The target is the minor capsid protein from Companilactobacillus.

Target sequence: MASRSLDLDERVANFINDHLDLPAELVMGEPSMHGSSVAYVMRPLQKYKVYFDGRKKRTFSFDIQAKCPFWLDAINILNAINELMENAKSFQLKSNNGSFQFTRAEMTHSPSFAANVTDNLDVVTGNSAGDNVFAIYIASFEVTAIITK

Starting minibinder sequence: SSKEYIEALKIKLELLRKAAGDDPELAEKARELKEDIYDAEALLDSIAYYEKNGETKEAKVNREFLQVILAYNLQ

All structures and binding outcomes here are computational predictions, not measurements.

What does p.Glu32Leu/p.Asp39Glu do in the binder's second helix?

Result: The mutant is predicted to bind more weakly than the starting design, which remains the incumbent, or best design so far. Binder residue 32 only grazes target Lys49 either way. The longer Glu39 keeps a hydrogen bond to target Thr103 but loses aspartate's salt bridges to Lys57 and Arg104, suggesting that reach matters as well as charge.

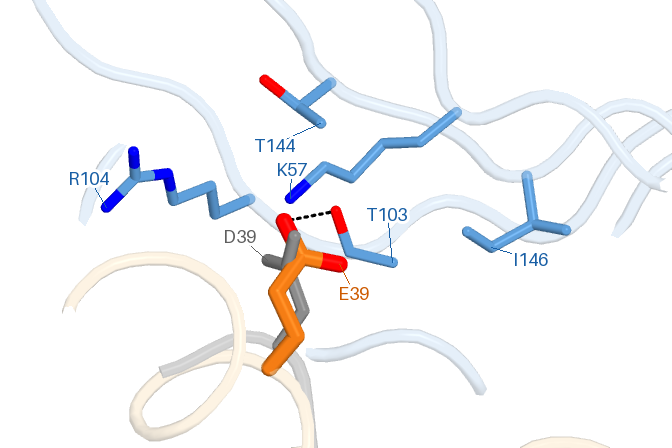
The p.Asp39Glu edit, with the old side chain in gray, the new one in orange and target residues, including Lys57, Thr103 and Arg104, in blue. These views use one predicted model apiece and draw its polar contacts as dashes; a bond that most other predictions lack is treated as absent in the text.

How does p.Val68Ala fare in the third helix?

Result: Predicted binding is stronger, and this mutant becomes the incumbent. Valine rests against target Tyr51 and Asp53, whereas alanine keeps only Tyr51. Elsewhere, binder Ala42 now meets target Thr103, so the smaller side chain may let the helices settle closer.

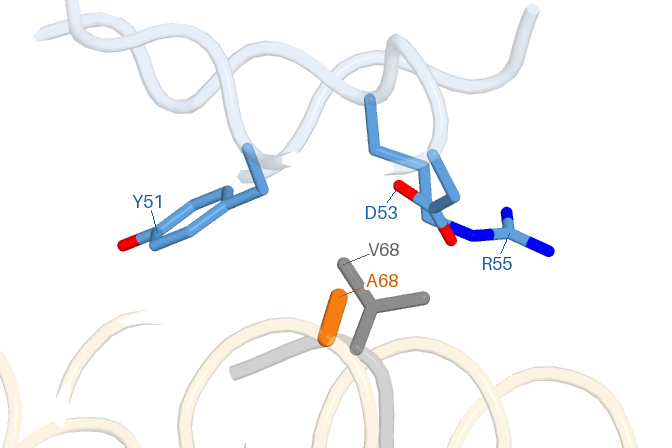
The p.Val68Ala edit beside target Tyr51, Asp53 and Arg55.

What happens with p.Glu35Met in the second helix?

Result: Predicted affinity is about the same, and the incumbent stays. Methionine gives up glutamate's salt bridges to target Lys47 and Arg104 but still lies against Arg104, while binder Asp39 gains packing against target Lys57. A charge at position 35 appears dispensable.

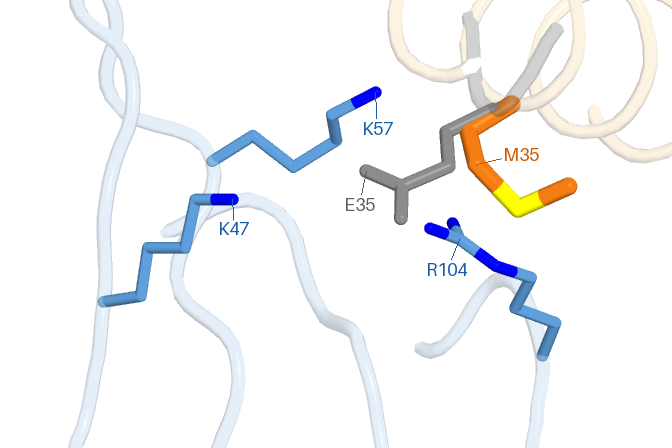
The p.Glu35Met edit with target Lys47, Lys57 and Arg104.

What is the effect of p.Asp45Thr/p.Ala71Met?

Result: The predicted effect is neutral, so neither edit is kept. Thr45 loses aspartate's faint contact with target Lys89, and Met71, despite its length, only brushes target Phe52 as alanine does. Both binder positions seem peripheral.

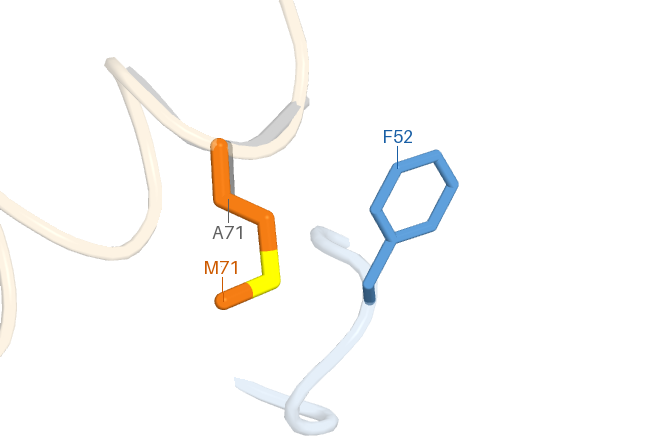
The p.Ala71Met edit next to target Phe52.

How does the second helix respond to p.Asp36Gln?

Result: Predicted affinity decreases sharply, and the edit is dropped. In the incumbent, Asp36 forms salt bridges with target Lys49 and Lys57, and both hydrogen-bonds to and packs against Tyr51. The mutant cannot be placed reliably on the target, so its contacts are unknown, but a longer, neutral side chain probably cannot sustain that network.

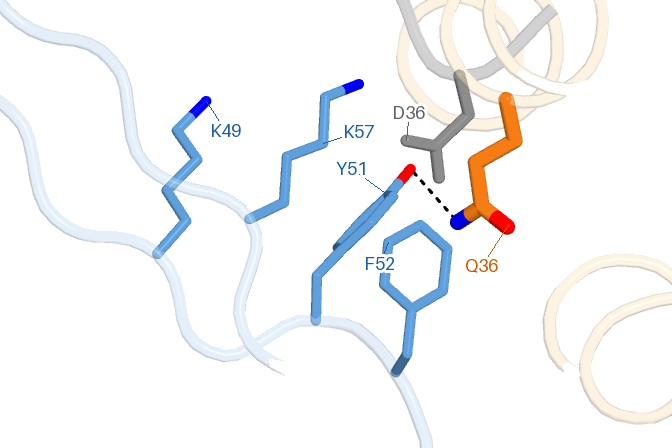
The p.Asp36Gln edit among target Lys49, Tyr51, Phe52 and Lys57.

Where does p.Tyr50Leu/p.Glu64Trp land?

Result: It scores far below the incumbent and is set aside. Leu50 loses tyrosine's packing against target Phe91 and hardly reaches Lys94. In the third helix, Trp64 still lies against target Arg55 but trades a salt bridge for a backbone hydrogen bond. The lost aromatic contact, the lost charge pair or both could be responsible.

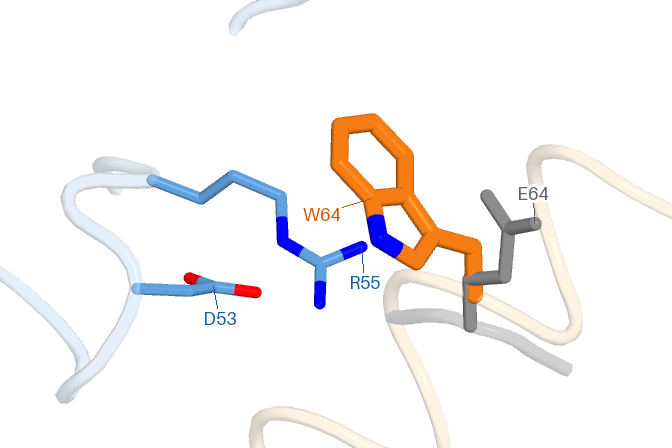
The p.Glu64Trp edit near target Asp53 and Arg55.

What comes of p.Glu35Tyr/p.Ala71Asn?

Result: This mutant is predicted to bind more tightly, and both edits are carried forward. Tyr35 gives up the salt bridges to target Lys47 and Arg104 but stays against Arg104, whose flat, charged group can pair well with an aromatic ring. Asn71 only skims target Phe52, as alanine does. The contacts do not reveal which edit helps.

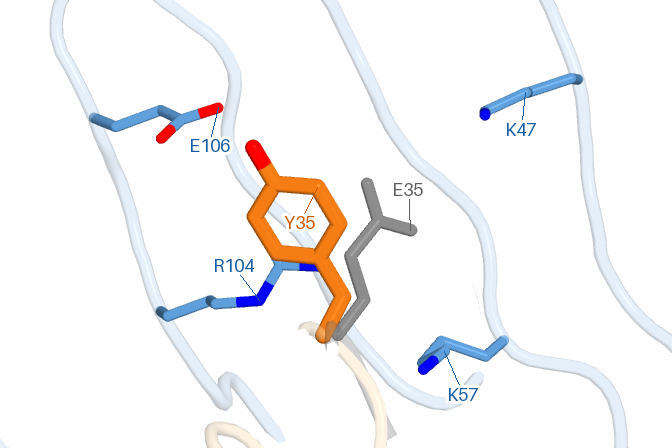
The p.Glu35Tyr edit with target Lys47, Lys57, Arg104 and Glu106.

What about p.Tyr49Ile/p.Ile69Asp?

Result: Predicted binding is far weaker, and the incumbent stands. Its Tyr49 rests on target Phe91 and its Ile69 on target Tyr51, while the mutant has no dependable bound arrangement. Burying a charge beside Tyr51 is plausibly costly, though losing the ring at position 49 may also count.

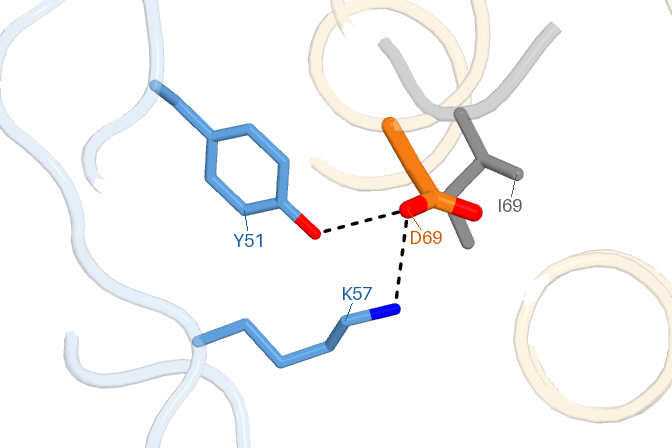
The p.Ile69Asp edit beside target Tyr51 and Lys57.

How does p.Glu32Asp/p.Phe65Ala compare?

Result: Predicted affinity increases greatly, making this the new incumbent. Asp32 forms a salt bridge with target Lys49, which glutamate scarcely contacts. In the third helix, Phe65 spreads across target Tyr51, Arg55, Lys57 and Ile146, whereas Ala65 touches only Ile146. Binder Leu43 now meets target Thr103 and binder Tyr50 meets Lys94, although the salt bridges from binder Asp45 to Lys89 and binder Glu58 to Lys94 disappear. Removing the bulky ring may let the binder reseat, but this pair does not separate the two edits.

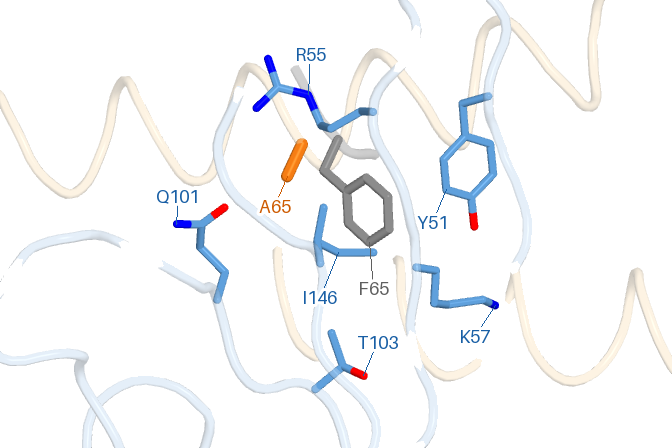
The p.Phe65Ala edit amid target residues including Tyr51, Arg55, Lys57 and Ile146.

What follows from p.Asp39Asn/p.Glu64Ala?

Result: The predicted effect is strongly negative, and both edits are discarded. Asn39 preserves the hydrogen bond to target Thr103 but not the salt bridges to Lys57 and Arg104, and Ala64 loses the bridge to target Arg55. A new bridge from binder Asp32 to Lys57 does not compensate. This basic surface seems to need one or both of the removed acids.

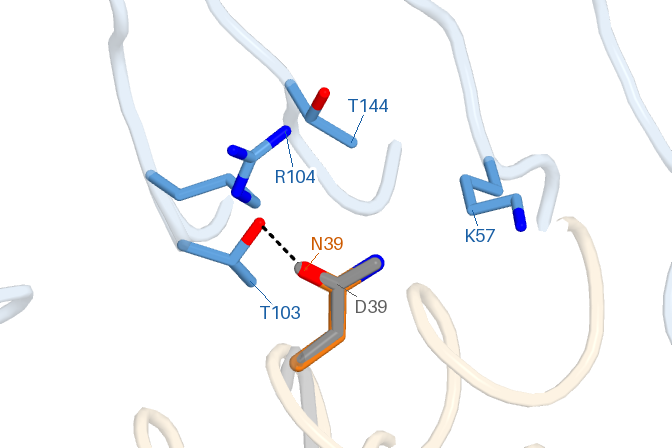
The p.Asp39Asn edit with target Lys57, Thr103, Arg104 and Thr144.

How does p.Tyr35Trp/p.Ile69Lys perform?

Result: The mutant is predicted to bind far more weakly and is not kept. In the incumbent, Tyr35 lies against target Arg104 and Ile69 against target Tyr51; the mutant's placement is too uncertain to read. Both charges tried at position 69 accompany a steep decline, hinting that it should stay hydrophobic, though each comes with a second edit.

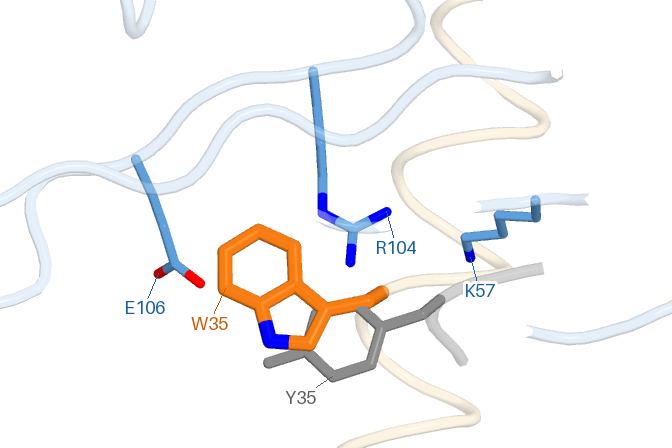
The p.Tyr35Trp edit near target Lys57, Arg104 and Glu106.

What does p.Asp45Asn do in the second helix?

Result: It scores about level with the incumbent, which is retained. Asp45 has no consistent target partner by now, and asparagine makes only glancing contact with target Lys89 and Phe91, so little appears to be at stake.

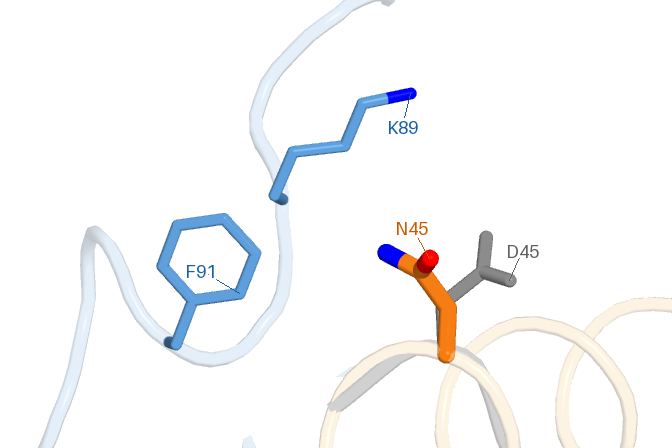
The p.Asp45Asn edit beside target Lys89 and Phe91.

What happens when p.Asp32Glu/p.Tyr35Glu restores two starting residues?

Result: Predicted binding is essentially unchanged, and the incumbent keeps Asp32 and Tyr35. Glu32 loses the salt bridge to target Lys49, while Glu35 gains one to Arg104, and binder Tyr38 also packs against that arginine. These changes may offset each other. The tie also suggests that Ala65 matters more than Asp32 in their earlier joint gain.

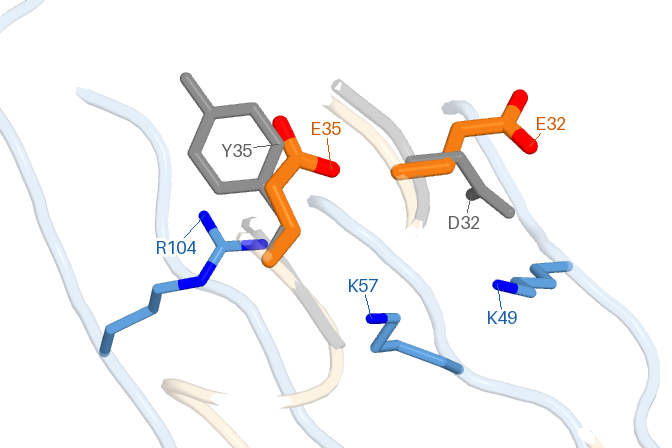
The p.Asp32Glu/p.Tyr35Glu edits with target Lys49, Lys57 and Arg104.

How does the third helix take p.Ala65Leu?

Result: Predicted affinity decreases, so alanine stays. Leucine reaches target Arg55, Gln101 and Thr148 as well as Ile146, and binder Glu58 and Asn62 gain polar contacts. Yet binder Leu43, Tyr50 and Val61 lose their packing against target Thr103, Lys94 and Gln101, respectively. A large side chain here may act as a wedge, adding local contacts at the expense of the wider fit.

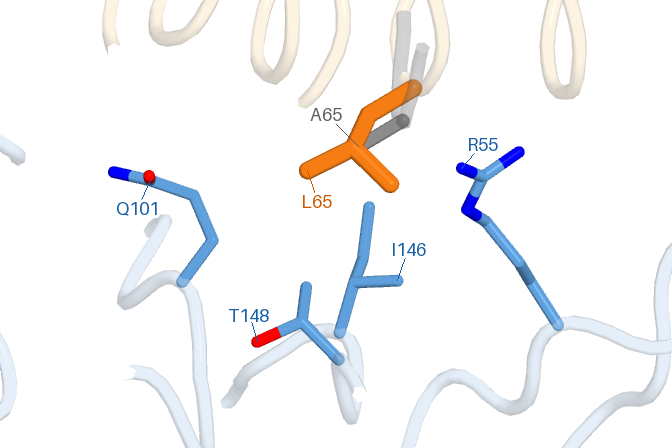
The p.Ala65Leu edit among target Arg55, Gln101, Ile146 and Thr148.

What is the outcome of p.Tyr49Phe?

Result: Predicted affinity holds steady, and the edit is not adopted. Either ring sits against target Phe91, so the tyrosine hydroxyl seems to add little.

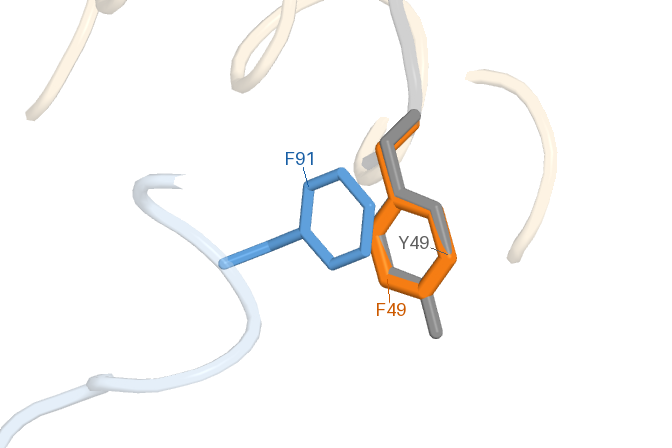
The p.Tyr49Phe edit next to target Phe91.

Where does p.Asp36Asn/p.Tyr50Phe rank?

Result: The pair scores below the incumbent and is dropped. Phe50 retains tyrosine's contacts with target Phe91 and Lys94. Asn36, however, has just a hydrogen bond to target Lys57 in place of aspartate's network with Lys49, Lys57 and Tyr51. The missing charge is the likelier cause, consistent with the glutamine mutant, though it is not isolated here.

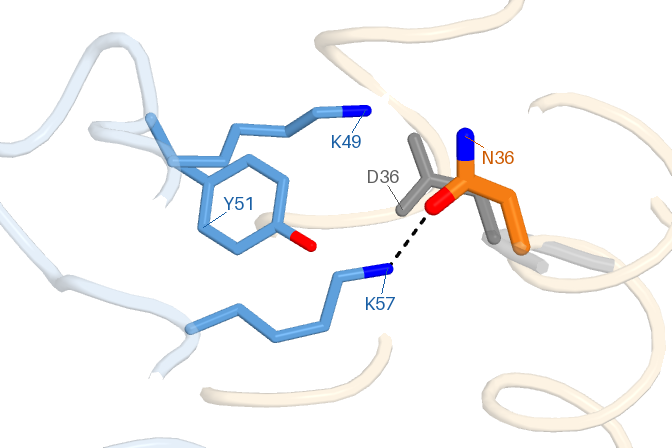
The p.Asp36Asn edit with target Lys49, Tyr51 and Lys57.

What does p.Tyr50Asn/p.Asn71Ser bring?

Result: The predicted effect is negative, and the incumbent is unchanged. The small, polar Asn50 no longer holds on to target Phe91 or Lys94, while binder residue 71 remains at the fringe of target Phe52. Losing the aromatic ring is the more plausible explanation.

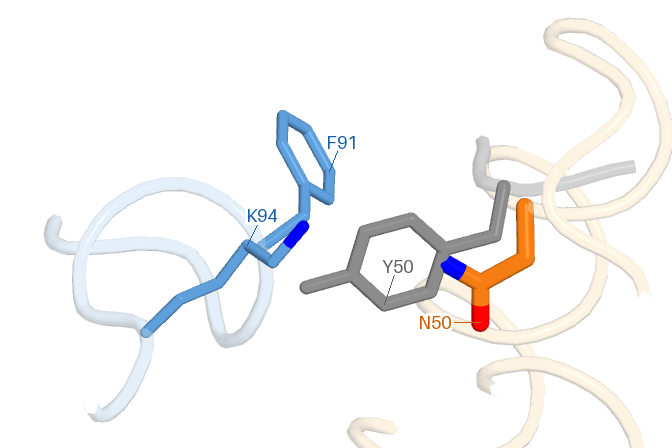
The p.Tyr50Asn edit near target Phe91 and Lys94.

The best design overall carries p.Glu32Asp/p.Glu35Tyr/p.Phe65Ala/p.Val68Ala/p.Ala71Asn. It is predicted to bind far more tightly than the starting design, with a confidently modelled interface.

Final sequence: SSKEYIEALKIKLELLRKAAGDDPELAEKARDLKYDIYDAEALLDSIAYYEKNGETKEAKVNREALQAILNYNLQ

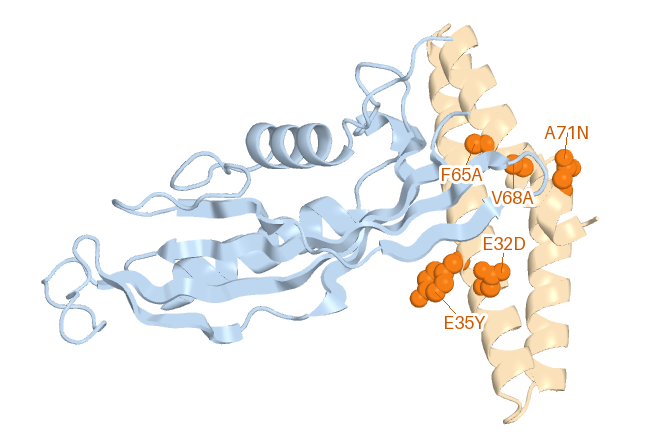
The whole final complex, with the target in pale blue, the binder in pale orange and side chains that differ from the start as orange spheres.

For this target, the predictions favor short acidic side chains along the binder's second helix. Asp36 engages target Lys49, Lys57 and Tyr51, while Asp39 engages target Lys57, Arg104 and Thr103. Binder Glu64, paired with target Arg55, also looks worth keeping, although it is never edited alone.

Around those charges, the predictions favor aromatic rings at binder positions 49 and 50 against target Phe91, a hydrophobic Ile69 against target Tyr51, and small alanines at 65 and 68, facing target Ile146 and Tyr51. Binder positions 35, 45 and 71 are more tolerant, and 32 appears to accept either acid. The changes to avoid, by these predictions, are neutralizing or lengthening the aspartates at 36 and 39, removing the ring at 50, charging 69 and adding bulk at 65, even when that bulk touches more of the target.